The binder covers a surface made of one helix, the loop that follows it, and the neighboring strands and loops of a ribosomal protein S18 acetylase RimI-like enzyme from Treponema. The starting design, an 86-residue minibinder, meets this surface with its second and third helices and the loop between them.

Target sequence: MKQFIVDNMLIKKCSLSDVEELAQLNKLLIKDEKSDNTMNIEELKARMHGFLENDYAAYFFMEENKIIGYALVRHTSNPMYLRQFYIDRNFRRQGKGRAALKVLLKELKTDKIDIEVLSWNEAAIKFWESCGFIERSRYMRLEK

Starting binder sequence: GIREEAEEVLERFKSGETSPEEAIREMIKVILKLESMLHRPQHPGVDKIQVKAYFLLLEAGKKSREEIEEEMEEIAREILEILDEL

In silico complex, binder last:
């Protein structure tokens, strides 16, 4: 049954030794969101290293000893802030994103968390809404 | 506030009170405080100065004190520009 696969997801808290792999996943997330972030891999590694040395913690989502995604959380804010959340495209269907959020919230021991989503990312918006997230603000820019 | 903290980091470094590594790490903390006070969590300008500061930290042993001071002043100026936008 499809639920057994989702229920077997494990979470691993990352250390500084995971920065290289986290940065590679971050590059994929930027591509998927169609973000205008142009950082190269060395810049992403430097930023990730800074995140983990300070107020952020990162977590791998694992199935069958494979990393299928990650989360980056600012744990010193209340609510906590989920800055990055990524599931590999090959694993996205069949509830994997919702399962990942569930194990993450259990690991963090919280039922409240903030996210930010790009306005053109309709699939992600629908996903977060389906998980019960409610919009709190809009960021708008005038381009002349 | 953030403005005063950034200025104090620079002042302590210029006076010789802090080493280059200490000063840069203090500035990184100021940048992260700026991020946390923004009610819009991901700011491209903040991301860029975080990277500038961390690369400066990694390269500090290869740079003169004057070069480090100039880059720290630039980072502080960018912090103030972000504050002024809000």

All structures and changes in binding described here are computational predictions, unconfirmed by measurement. Every mutation is in the binder, and target residues are labeled as such.

## Trial 1: positions 32 and 36

The binder bearing leucine 32 to lysine and serine 36 to tyrosine is predicted to underperform the starting design. In helix 2, Lys32 trades packing on target Asn54 for a salt bridge with target Asp55, while Tyr36 lies against target Arg74 and hydrogen-bonds to target Asp55 and Thr76. These added contacts do not explain the decline, and neither mutation is kept.

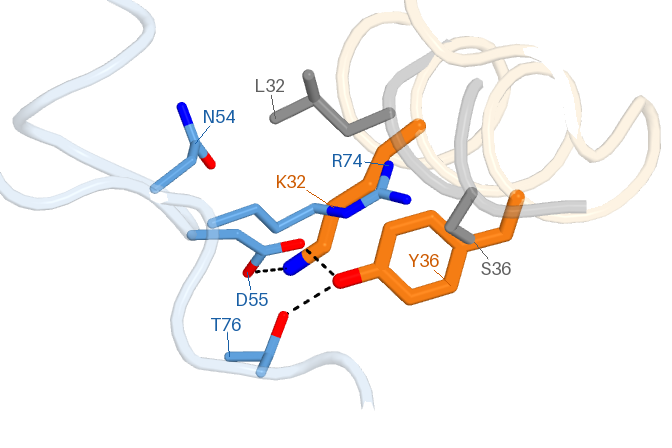
Leucine 32 to lysine and serine 36 to tyrosine, with old side chains in gray, new ones in orange, and target Asn54, Asp55, Arg74 and Thr76 in blue. Only one of the repeated predictions is pictured each time, with dashes for its possible hydrogen bonds; the text follows the consensus of the predictions, so the two can differ.

## Trial 2: position 50

Glutamine 50 to tyrosine likely disfavors complex formation, as modelled. The glutamine, in helix 3, only grazes the target, whereas the tyrosine rests on target Arg47 and Gly50 and hydrogen-bonds to the latter's backbone. However, Tyr54 leaves target Gly50 and Gln42 loses its backbone hydrogen bond to target Glu116, suggesting that the ring fits at the expense of other contacts. Gln50 stays.

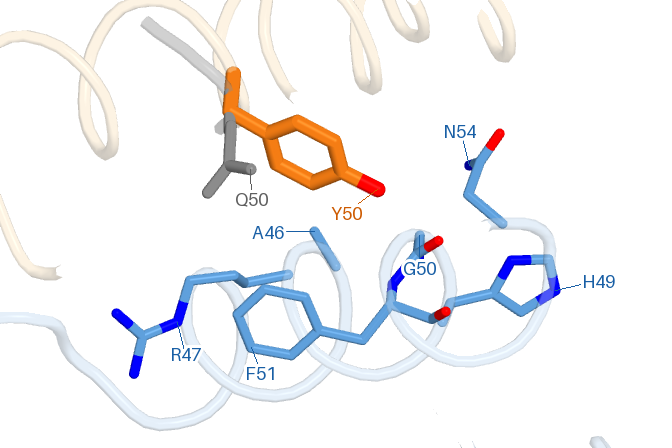
Glutamine 50 to tyrosine, with target Arg47, Gly50 and Phe51.

## Trial 3: position 41

With proline 41 to arginine installed, the design is expected to be a superior binder. This loop position still touches target Tyr81 and adds a salt bridge with target Asp114 and a backbone hydrogen bond to target Glu116. Arginine supplies a positive charge and a backbone NH, both absent from proline and plausibly suited to this acidic patch. Leu32 also gains contacts with target Phe51 and Arg74. This design becomes the running best.

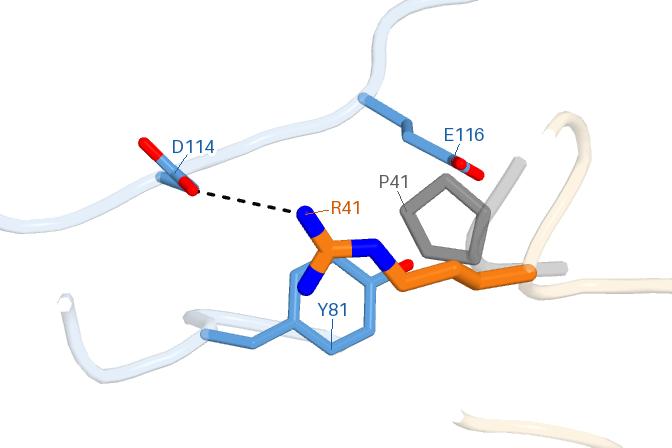
Proline 41 to arginine, with target Tyr81, Asp114 and Glu116.

## Trial 4: positions 25 and 54

Pairing arginine 25 to leucine with tyrosine 54 to methionine does not move predicted binding. Leu25, in helix 2, gives up the salt bridge with target Glu53. Met54, in helix 3, preserves packing against target Ala46, His49 and Gly50 but loses the hydrogen bond to that histidine. These polar contacts appear dispensable here, although the mutations could offset each other. Neither is carried forward.

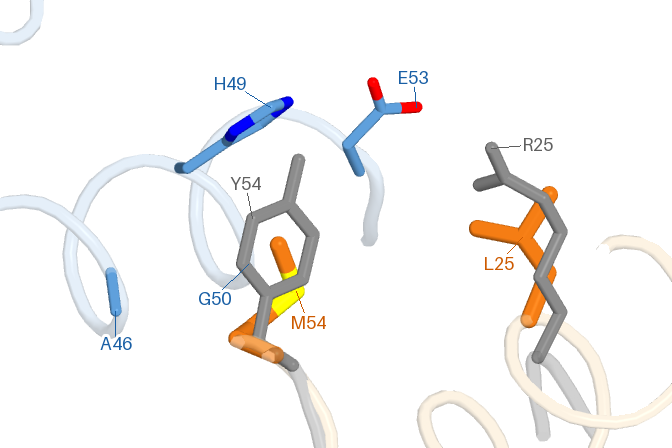
Arginine 25 to leucine and tyrosine 54 to methionine, with target Ala46, His49, Gly50 and Glu53.

## Trial 5: positions 28 and 32

In the mutant combining isoleucine 28 to serine and leucine 32 to serine, predicted binding is greatly enhanced. Ser28 hydrogen-bonds to target Asn54, which the isoleucine hardly reaches. Ser32 loses the leucine's contact with target Phe51, keeps those with target Asn54 and Arg74, and adds a hydrogen bond to target Asp55. Small hydroxyl side chains probably suit this polar loop better than hydrocarbons do. Both join the running best, though their shares of the gain are unresolved.

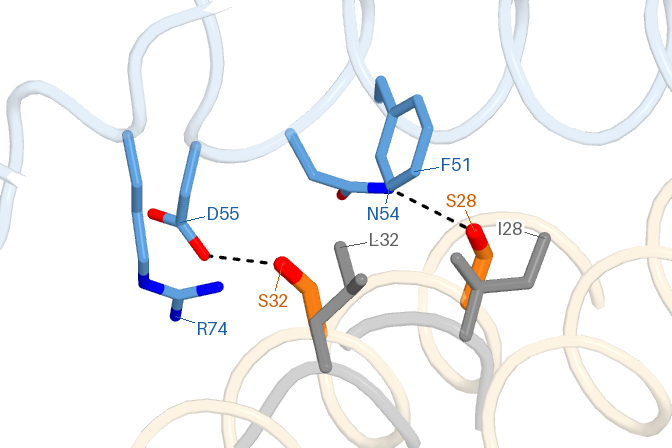
Isoleucine 28 to serine and leucine 32 to serine, with target Phe51, Asn54, Asp55 and Arg74.

## Trial 6: position 54

The binder bearing tyrosine 54 to histidine is computed to underperform the running best. Either ring sits against target Ala46 and His49, and Ser36 gains packing on target Arg74, so the contacts offer no clear cause. Tyr54 is retained.

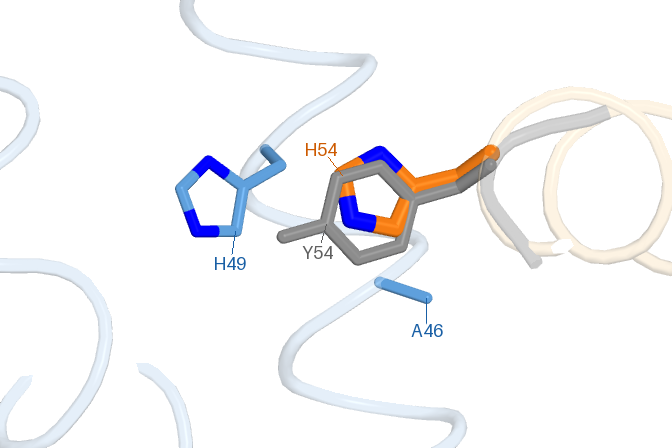
Tyrosine 54 to histidine, with target Ala46 and His49.

## Trial 7: positions 36 and 50

Serine 36 to glycine together with glutamine 50 to phenylalanine likely leaves modelled complex formation unaffected. Position 36 remains at the fringe of target Arg74, while Phe50 settles against target Arg47, Gly50 and Phe51. Losses in the binder loop may cancel that gain, as Arg41 leaves target Tyr81 and Gln42 loses hydrogen bonds to target Tyr81 and Arg83. Neither mutation is adopted.

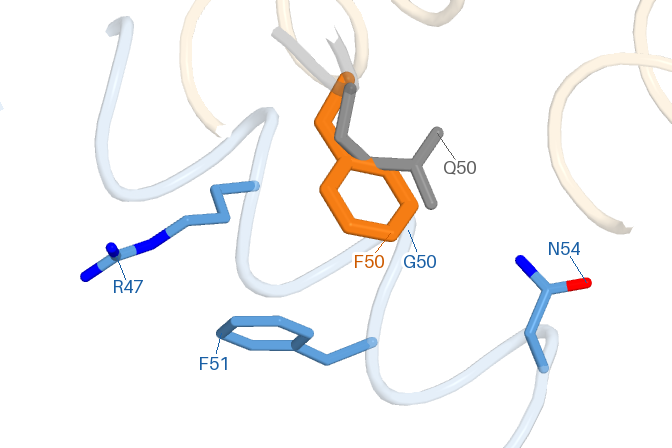
Glutamine 50 to phenylalanine, with target Arg47, Gly50, Phe51 and Asn54.

## Trial 8: positions 33 and 40

With lysine 33 to tryptophan and arginine 40 to glutamate installed, the design is predicted to be a roughly equivalent binder. Position 33, in helix 2, scarcely meets the target in either form. In the loop, Glu40 replaces a like-charge pairing with a salt bridge to target Arg141 and hydrogen-bonds to target Tyr139. Arg41 loses its backbone hydrogen bond to target Glu116, possibly offsetting the better charge match. The running best is unchanged.

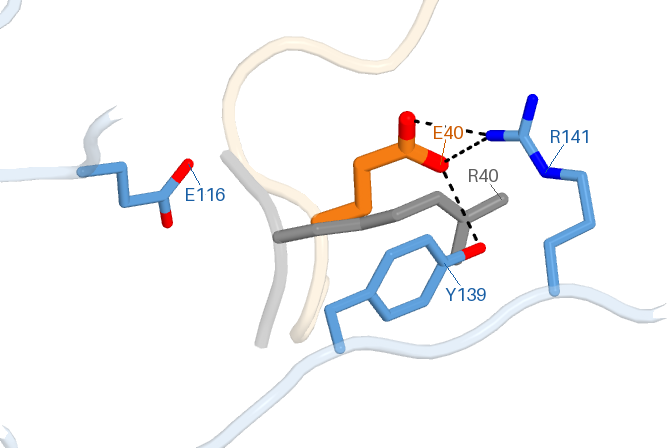
Arginine 40 to glutamate, with target Glu116, Tyr139 and Arg141.

## Trial 9: position 35

Glutamate 35 to methionine severely impairs predicted binding. From helix 2, the glutamate forms salt bridges with target Arg74 and Arg83 and a hydrogen bond to target Tyr56. Methionine instead leans on target Phe51, the binder shifts on the target, and Ser32 and Gln42 lose hydrogen bonds. The carboxylate thus appears to hold the binder in position, and it is retained.

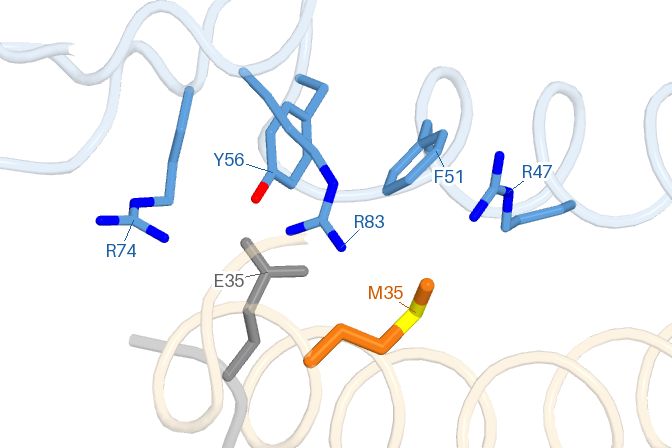
Glutamate 35 to methionine, with target Phe51, Tyr56, Arg74 and Arg83.

## Trial 10: position 36

In the serine 36 to lysine mutant, computed binding is diminished. Reaching farther than serine, lysine lies along target Arg74 and Thr76 and hydrogen-bonds to the threonine's backbone. Ser32 and Gln42, however, lose hydrogen bonds to target Arg74 and Arg83, respectively. Together with trial 1, this suggests that bulk is poorly accommodated here. Ser36 stays.

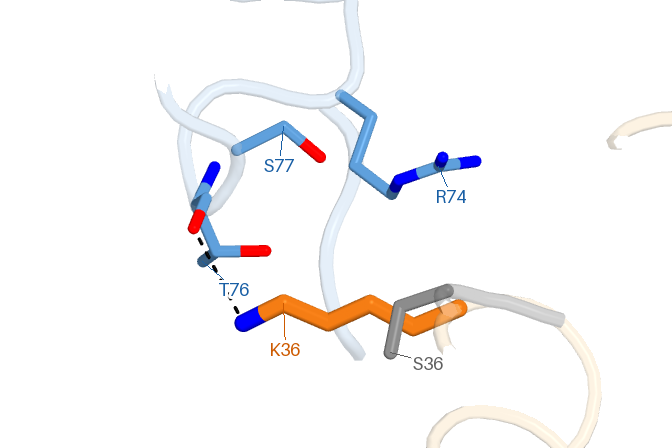
Serine 36 to lysine, with target Arg74, Thr76 and Ser77.

## Trial 11: position 54

The binder bearing tyrosine 54 to serine is predicted to fall behind the running best. Serine touches target Ala46 and hydrogen-bonds to its backbone but no longer reaches target His49. Reduced coverage of the target helix may outweigh the new bond, and the mutation is dropped.

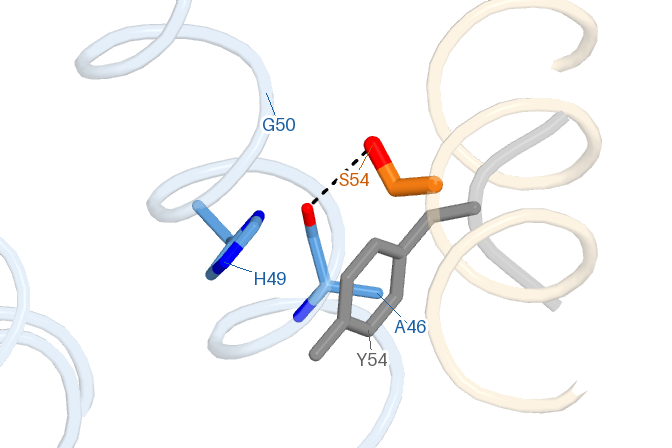
Tyrosine 54 to serine, with target Ala46, His49 and Gly50.

## Trial 12: position 58

Leucine 58 to phenylalanine likely favors complex formation, as modelled. The leucine, in helix 3, makes no lasting contact, whereas the phenylalanine reaches target Ala46 and His49. One turn away, Tyr54 gains packing on target Gly50 and Glu53 and a hydrogen bond to the latter. The neighboring rings seem to cover the target helix more completely, and Phe58 joins the running best.

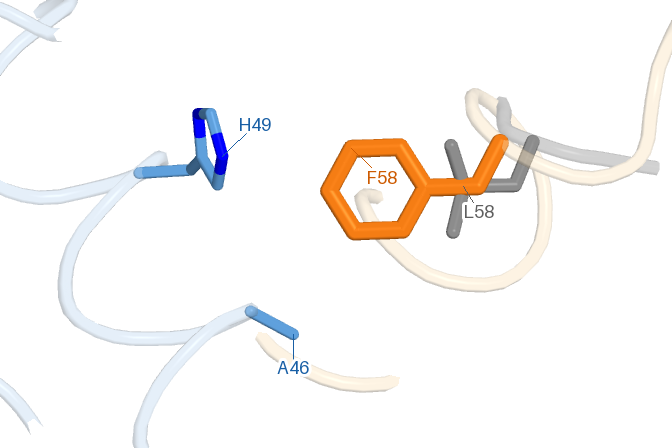
Leucine 58 to phenylalanine, with target Ala46 and His49.

## Trial 13: position 54

With tyrosine 54 to threonine installed, the design is expected to bind about equally well. Thr54 gives up target Gly50 and Glu53, and Phe58 loses target Ala46. Like serine, threonine hydrogen-bonds to the backbone of target Ala46, but it also keeps contact with target His49. Its extra methyl group or the presence of Phe58 may explain the tolerance. Tyr54 remains.

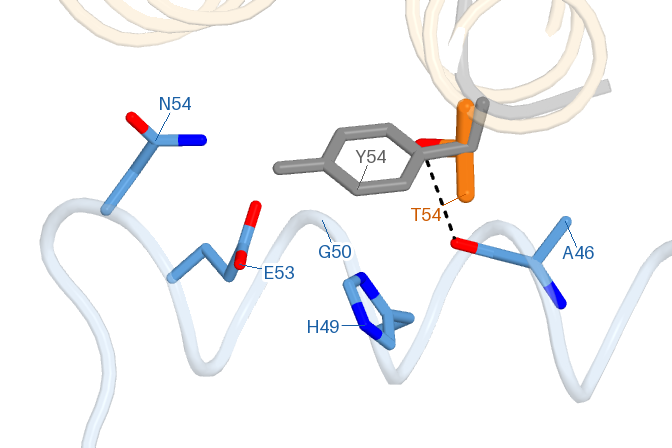
Tyrosine 54 to threonine, with target Ala46, His49, Gly50 and Glu53.

## Trial 14: position 32

Serine 32 to glycine impairs predicted binding. Glycine loses the packing on target Asn54 and the hydrogen bonds to target Asp55 and Arg74, although Lys29 gains a bond to the backbone of target Glu53. Serine's value therefore probably involves its hydroxyl as well as its size, and glycine may also loosen the helix. Ser32 is kept.

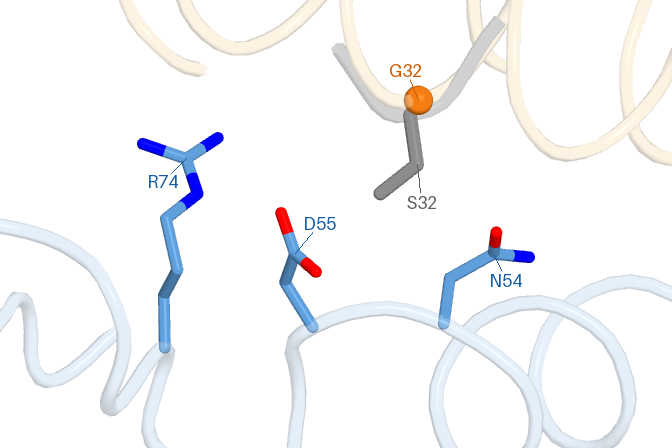
Serine 32 to glycine, with target Asn54, Asp55 and Arg74.

## Trial 15: position 58

In the phenylalanine 58 to lysine mutant, computed binding is sharply diminished. Lysine holds neither target Ala46 nor His49, and contacts in the distant binder loop rearrange, with Arg41 leaving target Tyr81. A flexible, charged chain appears to be a poor substitute for a ring on this patch, which leucine also fails to engage. Phe58 stays.

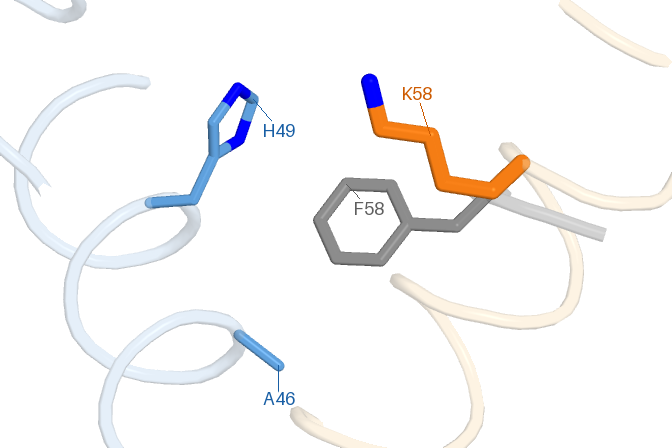
Phenylalanine 58 to lysine, with target Ala46 and His49.

## Trial 16: position 28

The binder bearing serine 28 to aspartate is predicted to underperform the running best by a wide margin. The hydrogen bond to target Asn54 survives, but Val51 loses target Arg47, and Tyr54 loses its packing on target Gly50 and its hydrogen bond to target Glu53. One possible cause is repulsion from target Glu53 and Asp55, which flank the asparagine. Ser28 is retained.

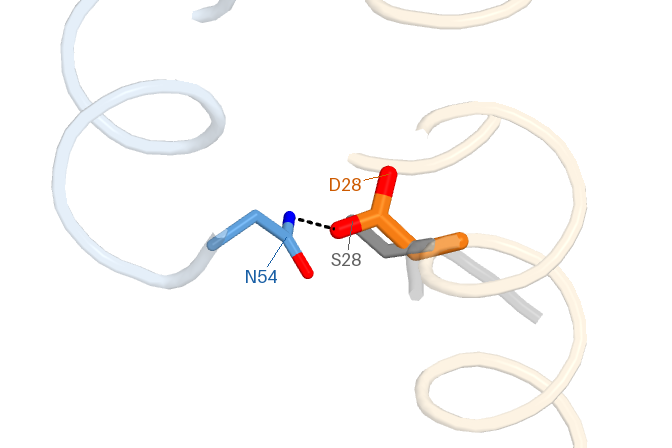
Serine 28 to aspartate, with target Asn54.

## Trial 17: position 29

Lysine 29 to leucine is expected to disfavor complex formation. At this helix 2 position, lysine only brushes target Asn54, and leucine only brushes target Asn54 and Asp55. Direct contacts do not account for the result, though a positive charge may help near this acidic stretch. Lys29 stays.

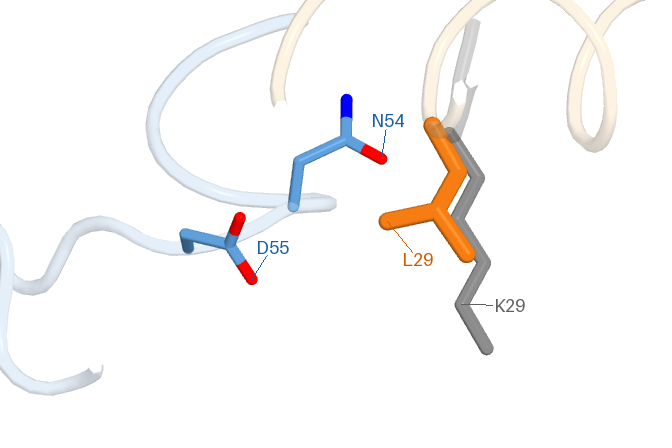
Lysine 29 to leucine, with target Asn54 and Asp55.

## Trial 18: positions 50 and 54

With glutamine 50 to tyrosine and tyrosine 54 to threonine installed, the design is predicted to be an inferior binder. Tyr50 extends contact from target Gly50 to target Arg47 and Phe51, while Thr54 behaves as in trial 13. Arg41 and Gln42 lose contacts with target Tyr81, and Gln42 also comes off target Arg83. Because Thr54 alone is neutral and Tyr50 is unfavorable in trial 2, the new tyrosine is the likelier cause. Neither is kept.

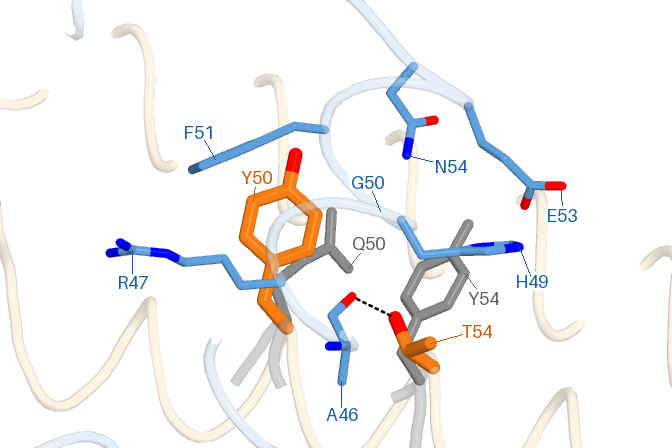
Glutamine 50 to tyrosine and tyrosine 54 to threonine, with target Ala46, Arg47, His49, Gly50 and Phe51.

## Trial 19: position 47

Aspartate 47 to methionine strongly impairs predicted binding. The aspartate, in helix 3, forms salt bridges with target Arg47 and Arg83, whereas methionine merely rests against target Met39. As at position 35, nonpolar packing seems unable to replace a carboxylate between arginines. Asp47 is retained.

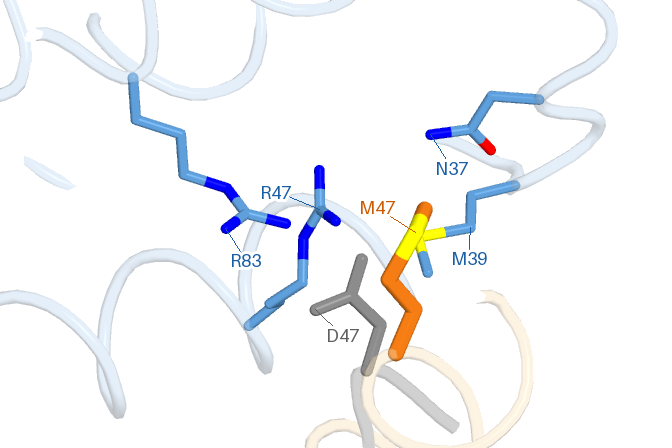
Aspartate 47 to methionine, with target Met39, Arg47 and Arg83.

## The resulting design and the target's preferences

The overall best design comes from trial 12 and carries isoleucine 28 to serine, leucine 32 to serine, proline 41 to arginine and leucine 58 to phenylalanine. It is predicted to bind far better than the starting design, and its interface is modelled with confidence.

Final binder sequence: GIREEAEEVLERFKSGETSPEEAIREMSKVISKLESMLHRRQHPGVDKIQVKAYFLLFEAGKKSREEIEEEMEEIAREILEILDEL

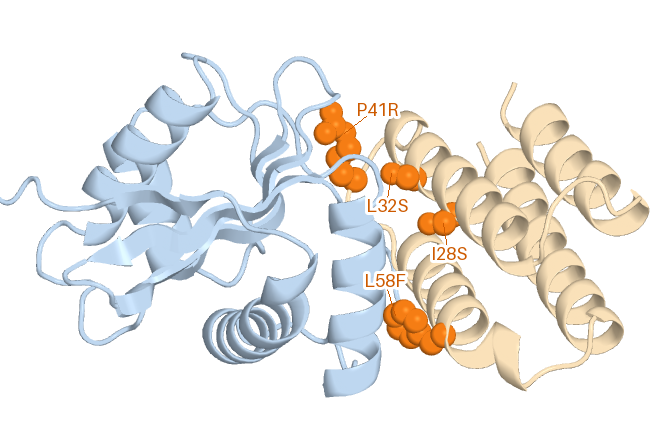
The whole final complex, with the target in pale blue, the binder in pale orange and the side chains that differ from the start as orange spheres.

The predictions favor carboxylates at binder positions 35 and 47, facing target Arg47, Arg74 and Arg83. Beside target Asn54 and Asp55, they favor small, neutral, hydrogen-bonding side chains at 28 and 32, with lysine preferred to leucine at 29. In the binder loop, arginine is preferred to proline at 41, where it engages target Tyr81 and Glu116, although its salt bridge with target Asp114 is absent from the final model.

Along the target helix, the favored design packs with Val51, Tyr54, Phe55 and an aromatic ring at 58. Position 54 follows no simple size rule: threonine and methionine are tolerated in the settings tried, while histidine and serine lower predicted binding.

The predictions argue most strongly against methionine in place of either carboxylate, aspartate at 28 and lysine at 58. They also disfavor glycine at 32, bulky residues at 36 and tyrosine at 50. At 36 and 50, larger side chains add local contacts without improving predicted binding, often while the binder loop loses contacts of its own.